# Reshaping a nanobody against a DjlA co-chaperone domain

The surface this nanobody covers is mostly helical, with a short loop along one edge, and it mixes hydrophobic side chains with charged ones. It belongs to a co-chaperone DjlA N-terminal domain-containing protein from unclassified Acidobacteriota. Every structure and binding verdict here comes from computation, not experiment.

Target: MDEALLALLIGAMNANDHVSPEEGARAHNIIWSMRRFRRKSGETVERLIERMRQLIEEHGPERAVAAAARALPARLRKSAFAVAADLVLTDGRLEGSERRYLIALGHGLTLDSKIINGILEVMRVKNAI

Starting nanobody: QVQLVESGGGLVQPGGSLRLSCAASGSTISSYDMGWYRQAPGEQRESVASMNLFGNKYYADSVKGRFTISRDNAKNTVALQMNSLKPEDTAVYYCHAVRRTGPNPVDYWGQGTQVTVSS

Co-folded model of the target and the binder:
């Protein structure tokens, strides 16, 4: 569960071709503000990151993220998509690779298109400022 | 903890090239976001290039197409290849490392190496 969620968030960060240090710091704050991750040891997180790095290297980022999406319980899928969208939409804009990632993620999570579009619009509005 | 030592700075004419290197010790860099910053006199330190632990690269607009960041995890080094140098690139260049695997990220900085681009 936590591995699948972390893998999705790592994938969202990797979808951005030009993650600035400021964007990296913002992503860090979003991930570590989540109640689910606050009590994880640094060693546990490093192990999950290394495992995800190996999966991405072996299968590519799209397949690694798709597997993580299928493993995610249904009750978490909207939240995972919302957090991933927040990470990706830092300036309120969807760039090519980021858009392709979010479309693939929405498909892998089997979310209704109305839910997908609603979450994207809220995050676009939130991140425009 | 990681310690960072830069090398490769110097004086070069406009249009020239330099390669900066950052040797890391005390920890492997494979778990770090690595980068290069620069600071000209009277200015704030600015990000020049970075590479996250997955290999995704960032470049400031002012250097895009001219500078290339690379890392060698086996040698525990990060490099910045700087081509087509301009007088505006004159600054002290700093190697930077951040471990982001816990709630309190820790930044590490090198001492810096001077790059001067002058006619």
């Amino acid at each position: 569960m936590d591995e699948a969620l972390l893998a999705l968030l790592i994938g969202a960060m990797n979808a951005n071709d030009h993650v600035s240090p400021e964007e990296g710091a913002r992503a860090h704050n979003i991930i570590w503000s989540m109640r689910r991750f606050r009590r994880k040891s640094g060693e546990t997180v490093e192990r999950l990151i290394e495992r995800m790095r190996q999966l991405i290297e072996e299968h590519g980022p799209e397949r690694a993220v798709a597997a993580a999406a299928r493993a995610l319980p249904a009750r978490l899928r909207k939240s995972a998509f919302a957090v991933a969208a927040d990470l990706v939409l830092t300036d309120g804009r969807l760039e090519g690779s980021e858009r392709r990632y979010l479309i693939a993620l929405g498909h892998g999570l089997t979310l209704d298109s109305k839910i997908i579009n609603g979450i994207l619009e809220v995050m676009r509005v939130k991140n425009a400022i | 903890q990681v310690q960072l030592v830069e090398s490769g700075g110097g004086l070069v004419q406009p249009g020239g090239s330099l390669r900066l290197s950052c040797a890391a010790s005390g920890s492997t860099i494979s778990s770090y976001d690595m980068g290069w910053y620069r600071q000209a006199p009277g200015e704030q330190r600015e990000s020049v290039a970075s590479m996250n632990l997955f290999g995704n690269k960032y470049y400031a607009d002012s250097v895009k197409g001219r500078f290339t960041i690379s890392r060698d995890n086996a040698k525990n080094t990060v490099a910045l290849q700087m081509n087509s140098l301009k007088p505006e690139d004159t600054a002290v260049y700093y190697c930077h490392a951040v471990r982001r695997t816990g709630p309190n990220p820790v930044d590490y900085w090198g001492q810096g190496t001077q790059v001067t681009v002058s006619s």

Numbering is sequential along each chain, without an antibody scheme. Each variant is compared with its parent, the best design up to that point.

## S50R + P103L

The S50R + P103L variant ranks lower than the starting design. In the parent, CDR2's Ser50 grazes target Val19 and Pro21, while CDR3's Pro103 rests on target Trp32 and hydrogen-bonds to His28 through its backbone. The variant cannot be placed reliably. Arginine may crowd the loop, or losing proline may loosen CDR3.

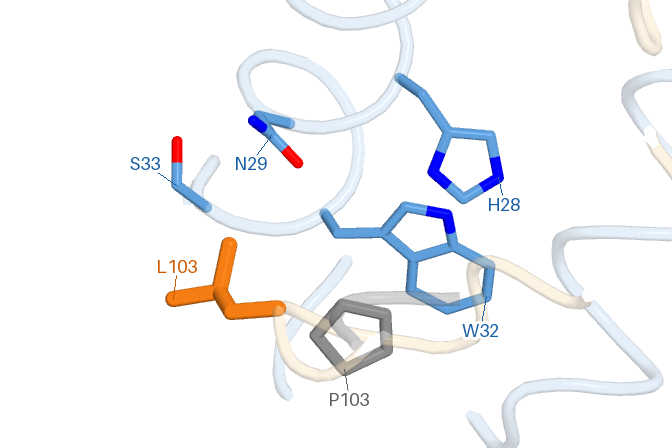
P103L near target His28 and Trp32, with the old side chain gray, the new one orange and target residues blue. Each close-up shows one of several predicted models, with close polar atoms joined by dashes; the text counts only contacts that most of the models share.

## L53Y + R100D

Combining L53Y with R100D underperforms in silico. The binder's Leu53 lies against target Ile49, and its Arg100 stretches along target Gly24, Ala25 and His28. Short, charged aspartate would struggle to cover that helix face, but with the variant's position uncertain, this is only an inference.

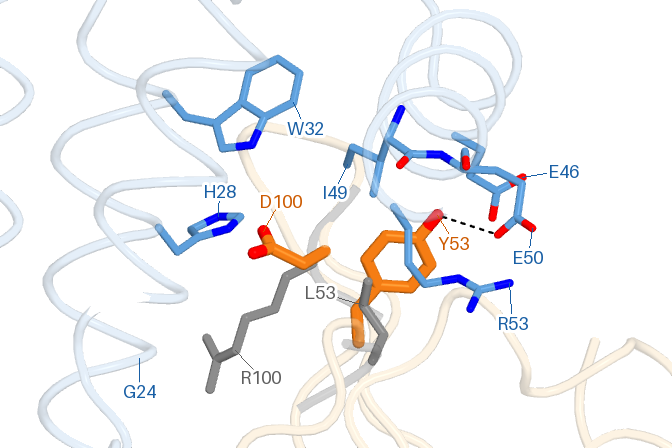
R100D and L53Y with target His28, Trp32, Ile49 and Arg53.

## S30K + Y59Q

With S30K + Y59Q, the design is superior by the score and becomes the parent. Binder position 30, in CDR1, keeps its backbone hydrogen bond to target Arg53, and position 59, in CDR2, has no lasting contact before or after. The binder's Phe54 newly reaches target Met52, but the replaced residues' own contacts do not explain the gain.

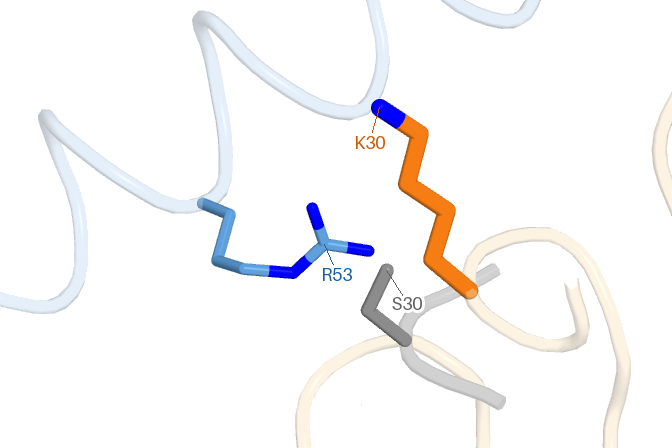
S30K beside target Arg53.

## Y58L + P103L

Y58L + P103L is predicted to diminish binding sharply. The binder's Tyr58 spreads across target Val19, Ser20 and Pro21, a surface that suits a flat ring and that leucine may cover poorly. Binder Pro103, which leans on target Trp32, is also gone, and no dependable complex emerges to separate the effects.

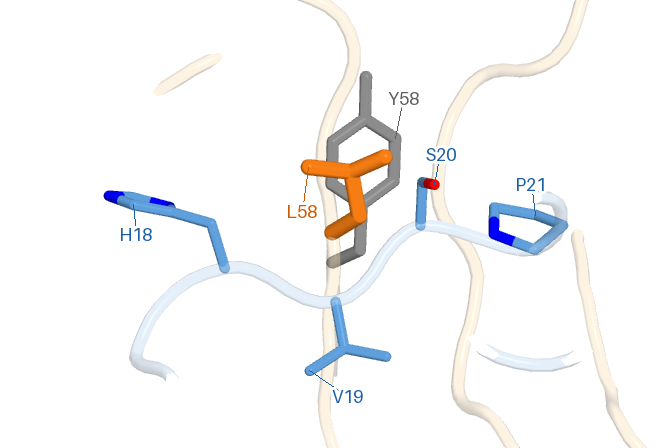
Y58L with target His18, Val19, Ser20 and Pro21.

## L53F + T101L

The pair L53F + T101L ranks lower. Binder Phe53 still meets target Ile49 but lacks leucine's backbone bond to Arg53. In CDR3, Thr101 touches target Glu46 and Ile49, whereas Leu101 keeps only Glu46. The binder also loses its Phe54 contact with target Met52 and its Asn56 bond to target Asn14, so larger side chains bring no better fit here.

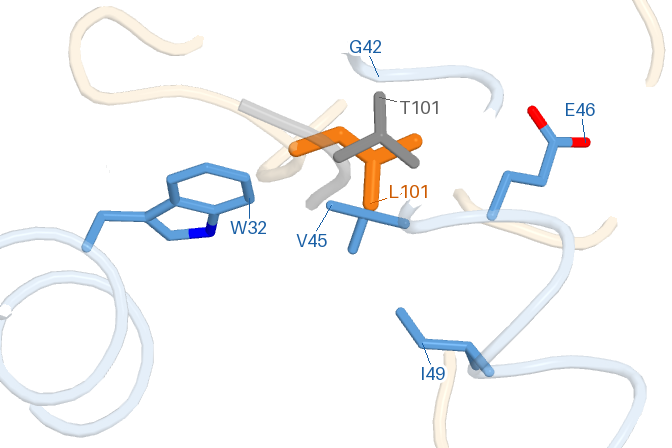
T101L with target Val45, Glu46 and Ile49.

## Y58M + T101K

By the score, Y58M + T101K is far inferior. Flexible methionine replaces the binder's ring over target residues Val19 to Pro21. Lysine at binder position 101 might seem a natural partner for target Glu46, but it would also bring charge near hydrophobic Ile49. The prediction settles on no clear arrangement.

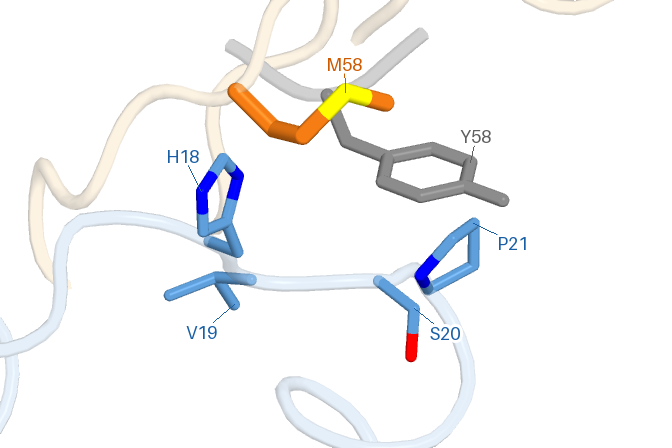
Y58M with target Val19, Ser20 and Pro21.

## T101Q + G102L

T101Q + G102L underperforms badly in silico. In the parent's CDR3, Thr101 sits against target Glu46 and Ile49, and Gly102 bonds to target His28 through its backbone. Glycine permits close approaches and turns that leucine resists, which may be why the variant finds no convincing fit, though glutamine could contribute.

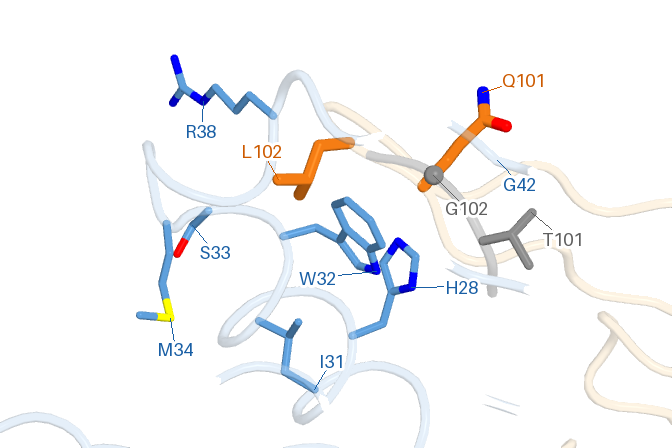
G102L and T101Q, laid onto the earlier design's pose, with target His28, Ile31 and Trp32.

## R100Y + T101I

Making R100Y + T101I is predicted to boost binding, and both replacements carry forward. Binder Tyr100 covers target Ala25 and His28, where arginine covers Gly24 and His28, and it keeps a backbone bond to Trp32. Binder Ile101 only brushes target Trp32, Gly42 and Glu46, giving up threonine's contact with Ile49.

The neighbors rearrange too. Binder Asp33 now hydrogen-bonds to target His28, and binder Leu53 joins it against that ring. Binder Phe54 leaves target Ile10, Asn14 and Met52, and lies among Met13, Ala27, His28, Ile31 and Ile49. Enclosing His28 plausibly helps, though neither replacement can take sole credit.

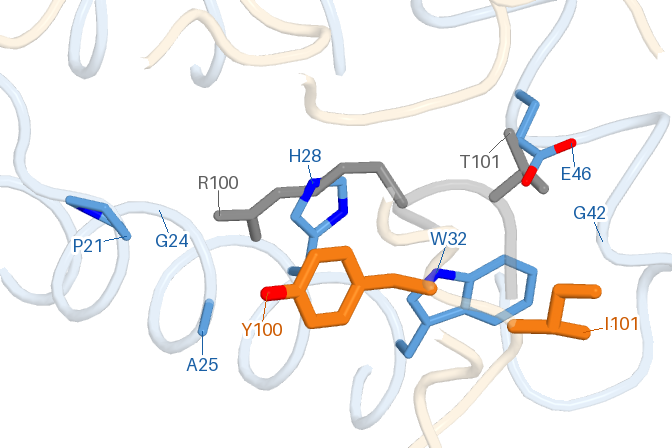
R100Y and T101I with target Ala25, His28, Trp32 and Glu46.

## K30S + Y100R

Restoring two original residues with K30S + Y100R ranks much lower, leaving no trustworthy placement. In this parent, Lys30 forms a salt bridge with target Glu50, which serine cannot make, and Tyr100 covers target Ala25 and His28. Ile101 remains in the binder, so it appears insufficient without these companions.

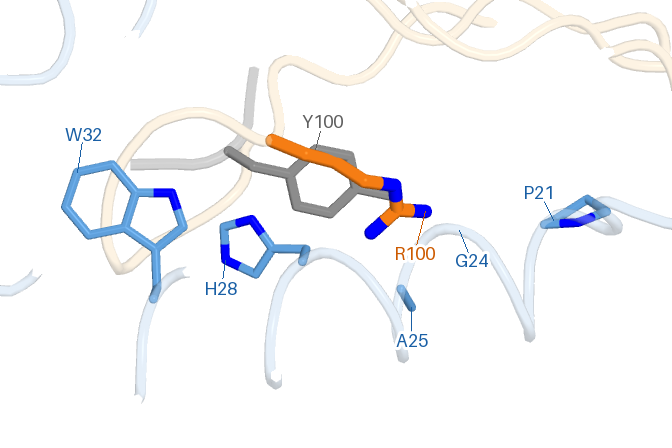
Y100R with target Gly24, Ala25, His28 and Trp32.

## F54P + Y100I

The F54P + Y100I variant is markedly inferior by the score. It removes both binder rings that touch target His28, including the one nestled among target Met13, Ile31 and Ile49. Proline and isoleucine probably cannot fill the same space, and proline also constrains the backbone. How this variant would sit is unresolved.

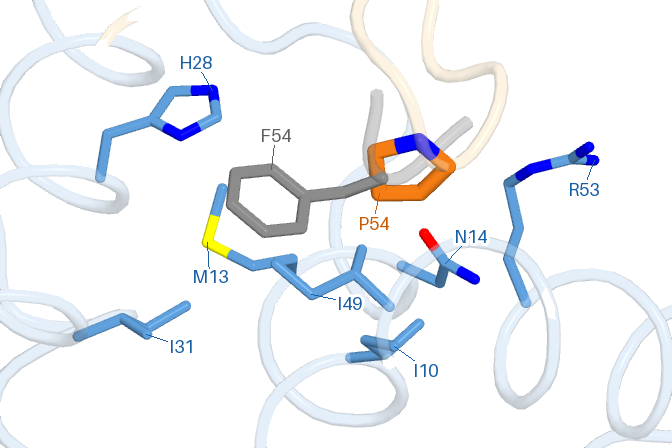
F54P, laid onto the earlier design's pose, with target Met13, His28, Ile31 and Ile49.

## K57R + Y58R

For K57R + Y58R, predicted binding diminishes steeply, and no reliable complex forms in the model. Binder Lys57 pairs backbone to backbone with target Val19, something arginine could also do. Suspicion therefore falls more on exchanging the binder's Tyr58 for a flexible charge over the uncharged target stretch from Val19 to Pro21.

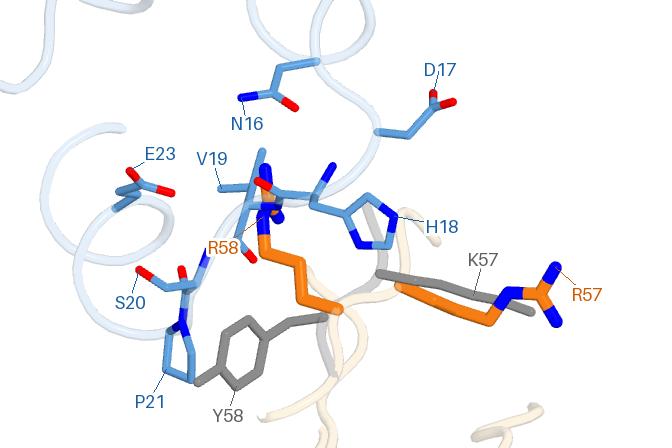
Y58R and K57R, laid onto the earlier design's pose, with target His18, Val19 and Pro21.

## F54L + Y58S

Together, F54L + Y58S rank far lower. The binder shifts: its Leu54 meets target Ile10, Met13, Asn14 and Arg53, keeping only Met13 from phenylalanine's site, and its Ser58 reaches Val19 alone. New contacts appear, including a bond from binder Ser31 to target Glu50, but binder Asp33 and Leu53 release target His28. The two rings may help hold the parent's orientation.

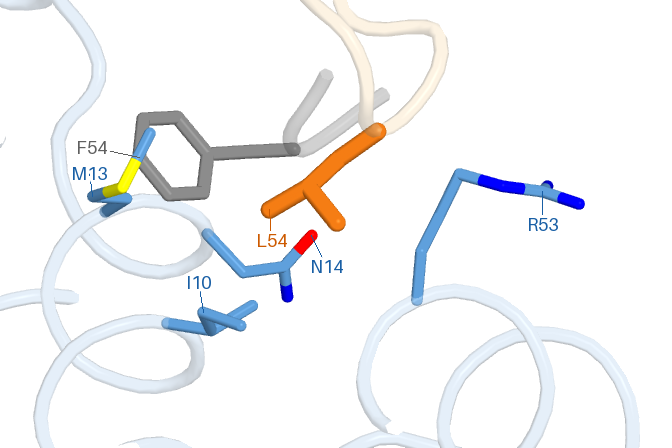
F54L with target Ile10, Met13, Asn14 and Arg53, the old binder laid onto the new pose.

## F54Q + R99Y

In silico, F54Q + R99Y underperforms the parent. Polar Gln54 on the binder abandons the largely hydrophobic site and touches only target Asn14. In CDR3, Tyr99 hydrogen-bonds to target Glu46 but cannot reproduce arginine's salt bridge. Binder Asp33 and Leu53 again lose target His28, and a few gains elsewhere do not seem to compensate.

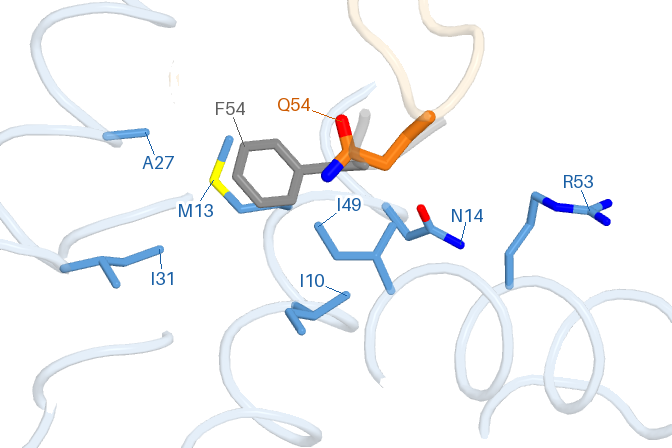
F54Q with target Met13, Asn14, Ile31 and Ile49.

## L53Y + G55Y

L53Y + G55Y proves inferior by the score. Binder Leu53 touches target His28, Glu46 and Ile49; tyrosine keeps only Ile49 and adds a backbone bond to Arg53. Binder Tyr55 leans on target Arg53, which glycine merely skims. Meanwhile binder Asp33 loses target His28, and binder Phe54 trades target Ala27 for Ile10, suggesting that the bulk displaces CDR2.

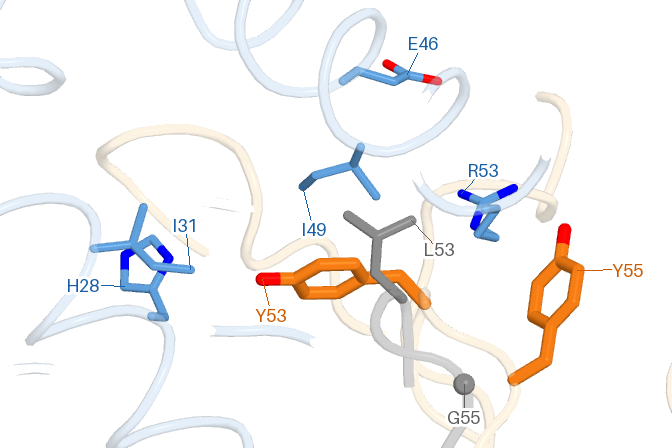
L53Y and G55Y with target His28, Ile49 and Arg53.

## K30S + F54Y

A large drop in predicted binding follows K30S + F54Y, and the variant has no well-defined position. Serine forfeits the binder's salt bridge to target Glu50. Tyrosine adds a hydroxyl that may be unwelcome among target Met13, Ile31 and Ile49. Either replacement could be responsible.

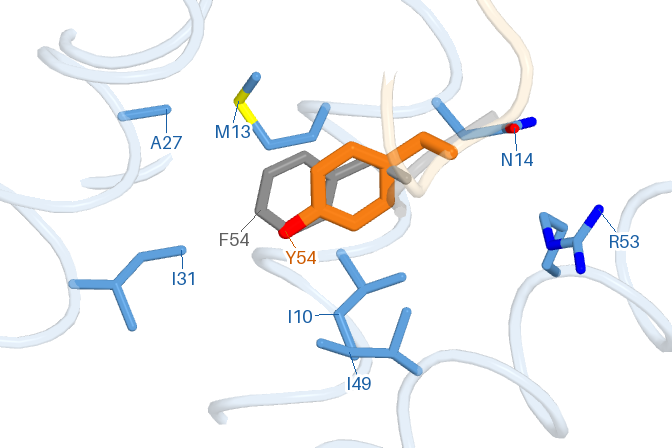
F54Y with target Met13, Ala27, Ile31 and Ile49.

## L53I + N56G

The L53I + N56G variant outperforms its parent in silico and takes its place. Binder Ile53 keeps target His28 and Ile49 while dropping Glu46. Binder Gly56 gives up asparagine's hydrogen bond to the backbone of target Met13 and only grazes Asn14 and Val19, while binder Tyr58 extends to target His18. Glycine may let CDR2 settle against the target loop, though the contacts alone do not establish this.

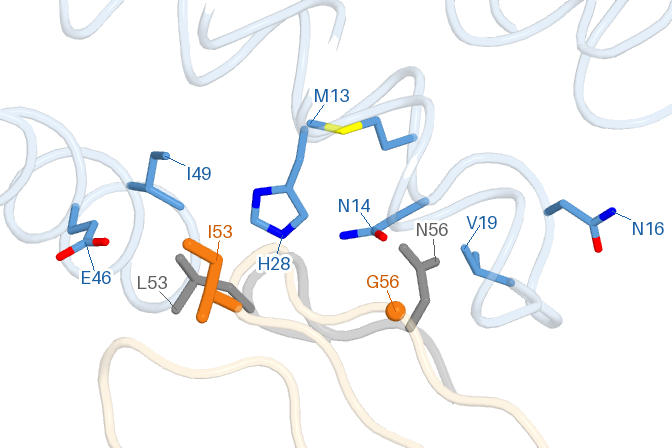
L53I and N56G with target Met13, Val19, His28 and Ile49.

## D33N + G55L

Introducing D33N + G55L ranks far lower, with no credible placement on the target. Binder Asp33 touches and hydrogen-bonds to target His28, and neutral asparagine may partner it less well. Binder Gly55 passes lightly by target Asn14 and Arg53, where leucine, like tyrosine earlier, might disturb the CDR2 turn.

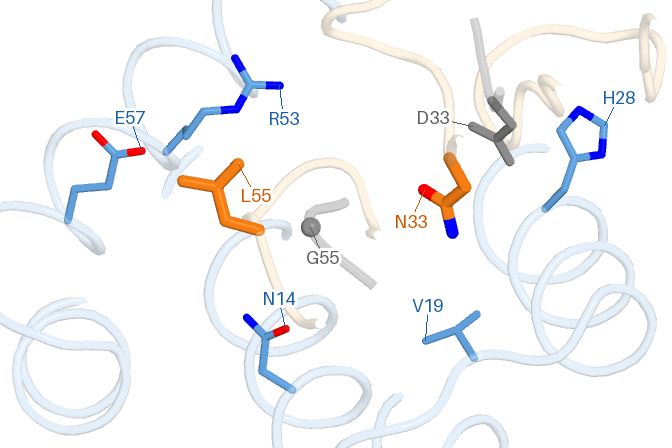
D33N and G55L with target Asn14, His28 and Arg53.

## S31Y + V98I

S31Y + V98I is predicted to boost binding, and both replacements are kept. In CDR1, Ser31 hydrogen-bonds to target Glu46, whereas Tyr31 lies against Glu46 and Arg47, whose long side chains offer a ring some surface. Binder position 98 has no persistent target contact with either residue, although an indirect effect on CDR3 is possible.

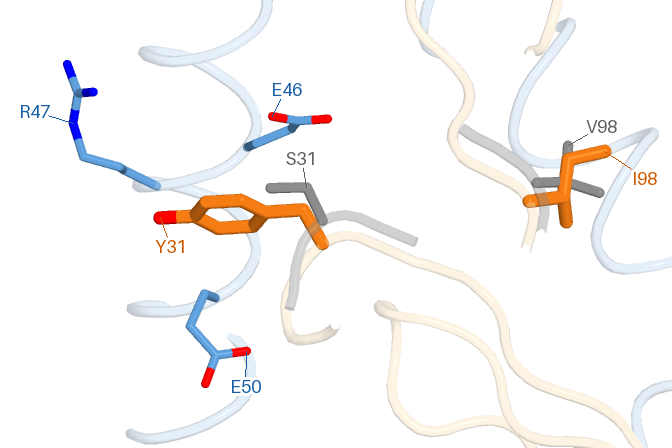
S31Y and V98I with target Glu46, Arg47 and Glu50.

## The final design

That last variant is the best overall. It carries S30K, S31Y, L53I, N56G, Y59Q, V98I, R100Y and T101I, ranks far higher than the start and has a confidently predicted interface.

Final nanobody: QVQLVESGGGLVQPGGSLRLSCAASGSTIKYYDMGWYRQAPGEQRESVASMNIFGGKYQADSVKGRFTISRDNAKNTVALQMNSLKPEDTAVYYCHAIRYIGPNPVDYWGQGTQVTVSS

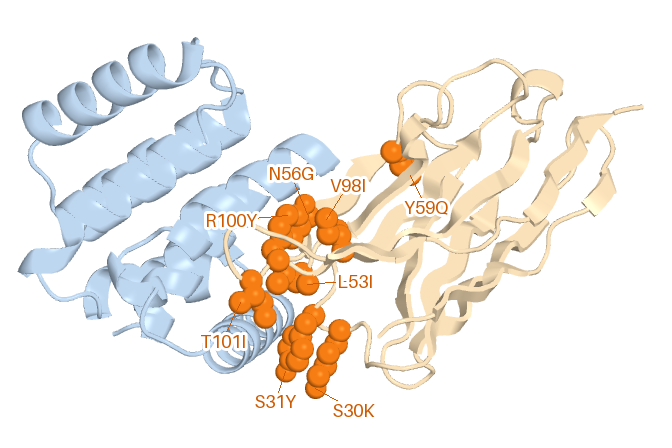
The whole final complex, target pale blue and binder pale orange, with side chains that differ from the start as orange spheres.

## What this target wants

The predictions favor surrounding target His28 with binder Asp33 as a hydrogen-bond partner, compact aliphatic Ile53, and aromatic Phe54 and Tyr100. Phe54 also reaches target Met13 and Ile49, and every variant replacing it ranks lower.

Along the target loop, they favor binder Tyr58 across His18 to Pro21, glycine at binder position 56, and backbone bonds from binder positions 54, 56, 57 and 59. At target Glu46, they favor a salt bridge from binder Arg99, flanked by Tyr31 and Ile101. Binder Lys30 seems worth keeping, although its bridge to target Glu50 is not among the final contacts.

The changes to avoid, by these predictions, are losing the rings at binder positions 54, 58 and 100, putting an aromatic at 53, enlarging Gly55 or Gly102, and replacing Pro103 with leucine. Because replacements come in pairs, each single-position preference remains an inference.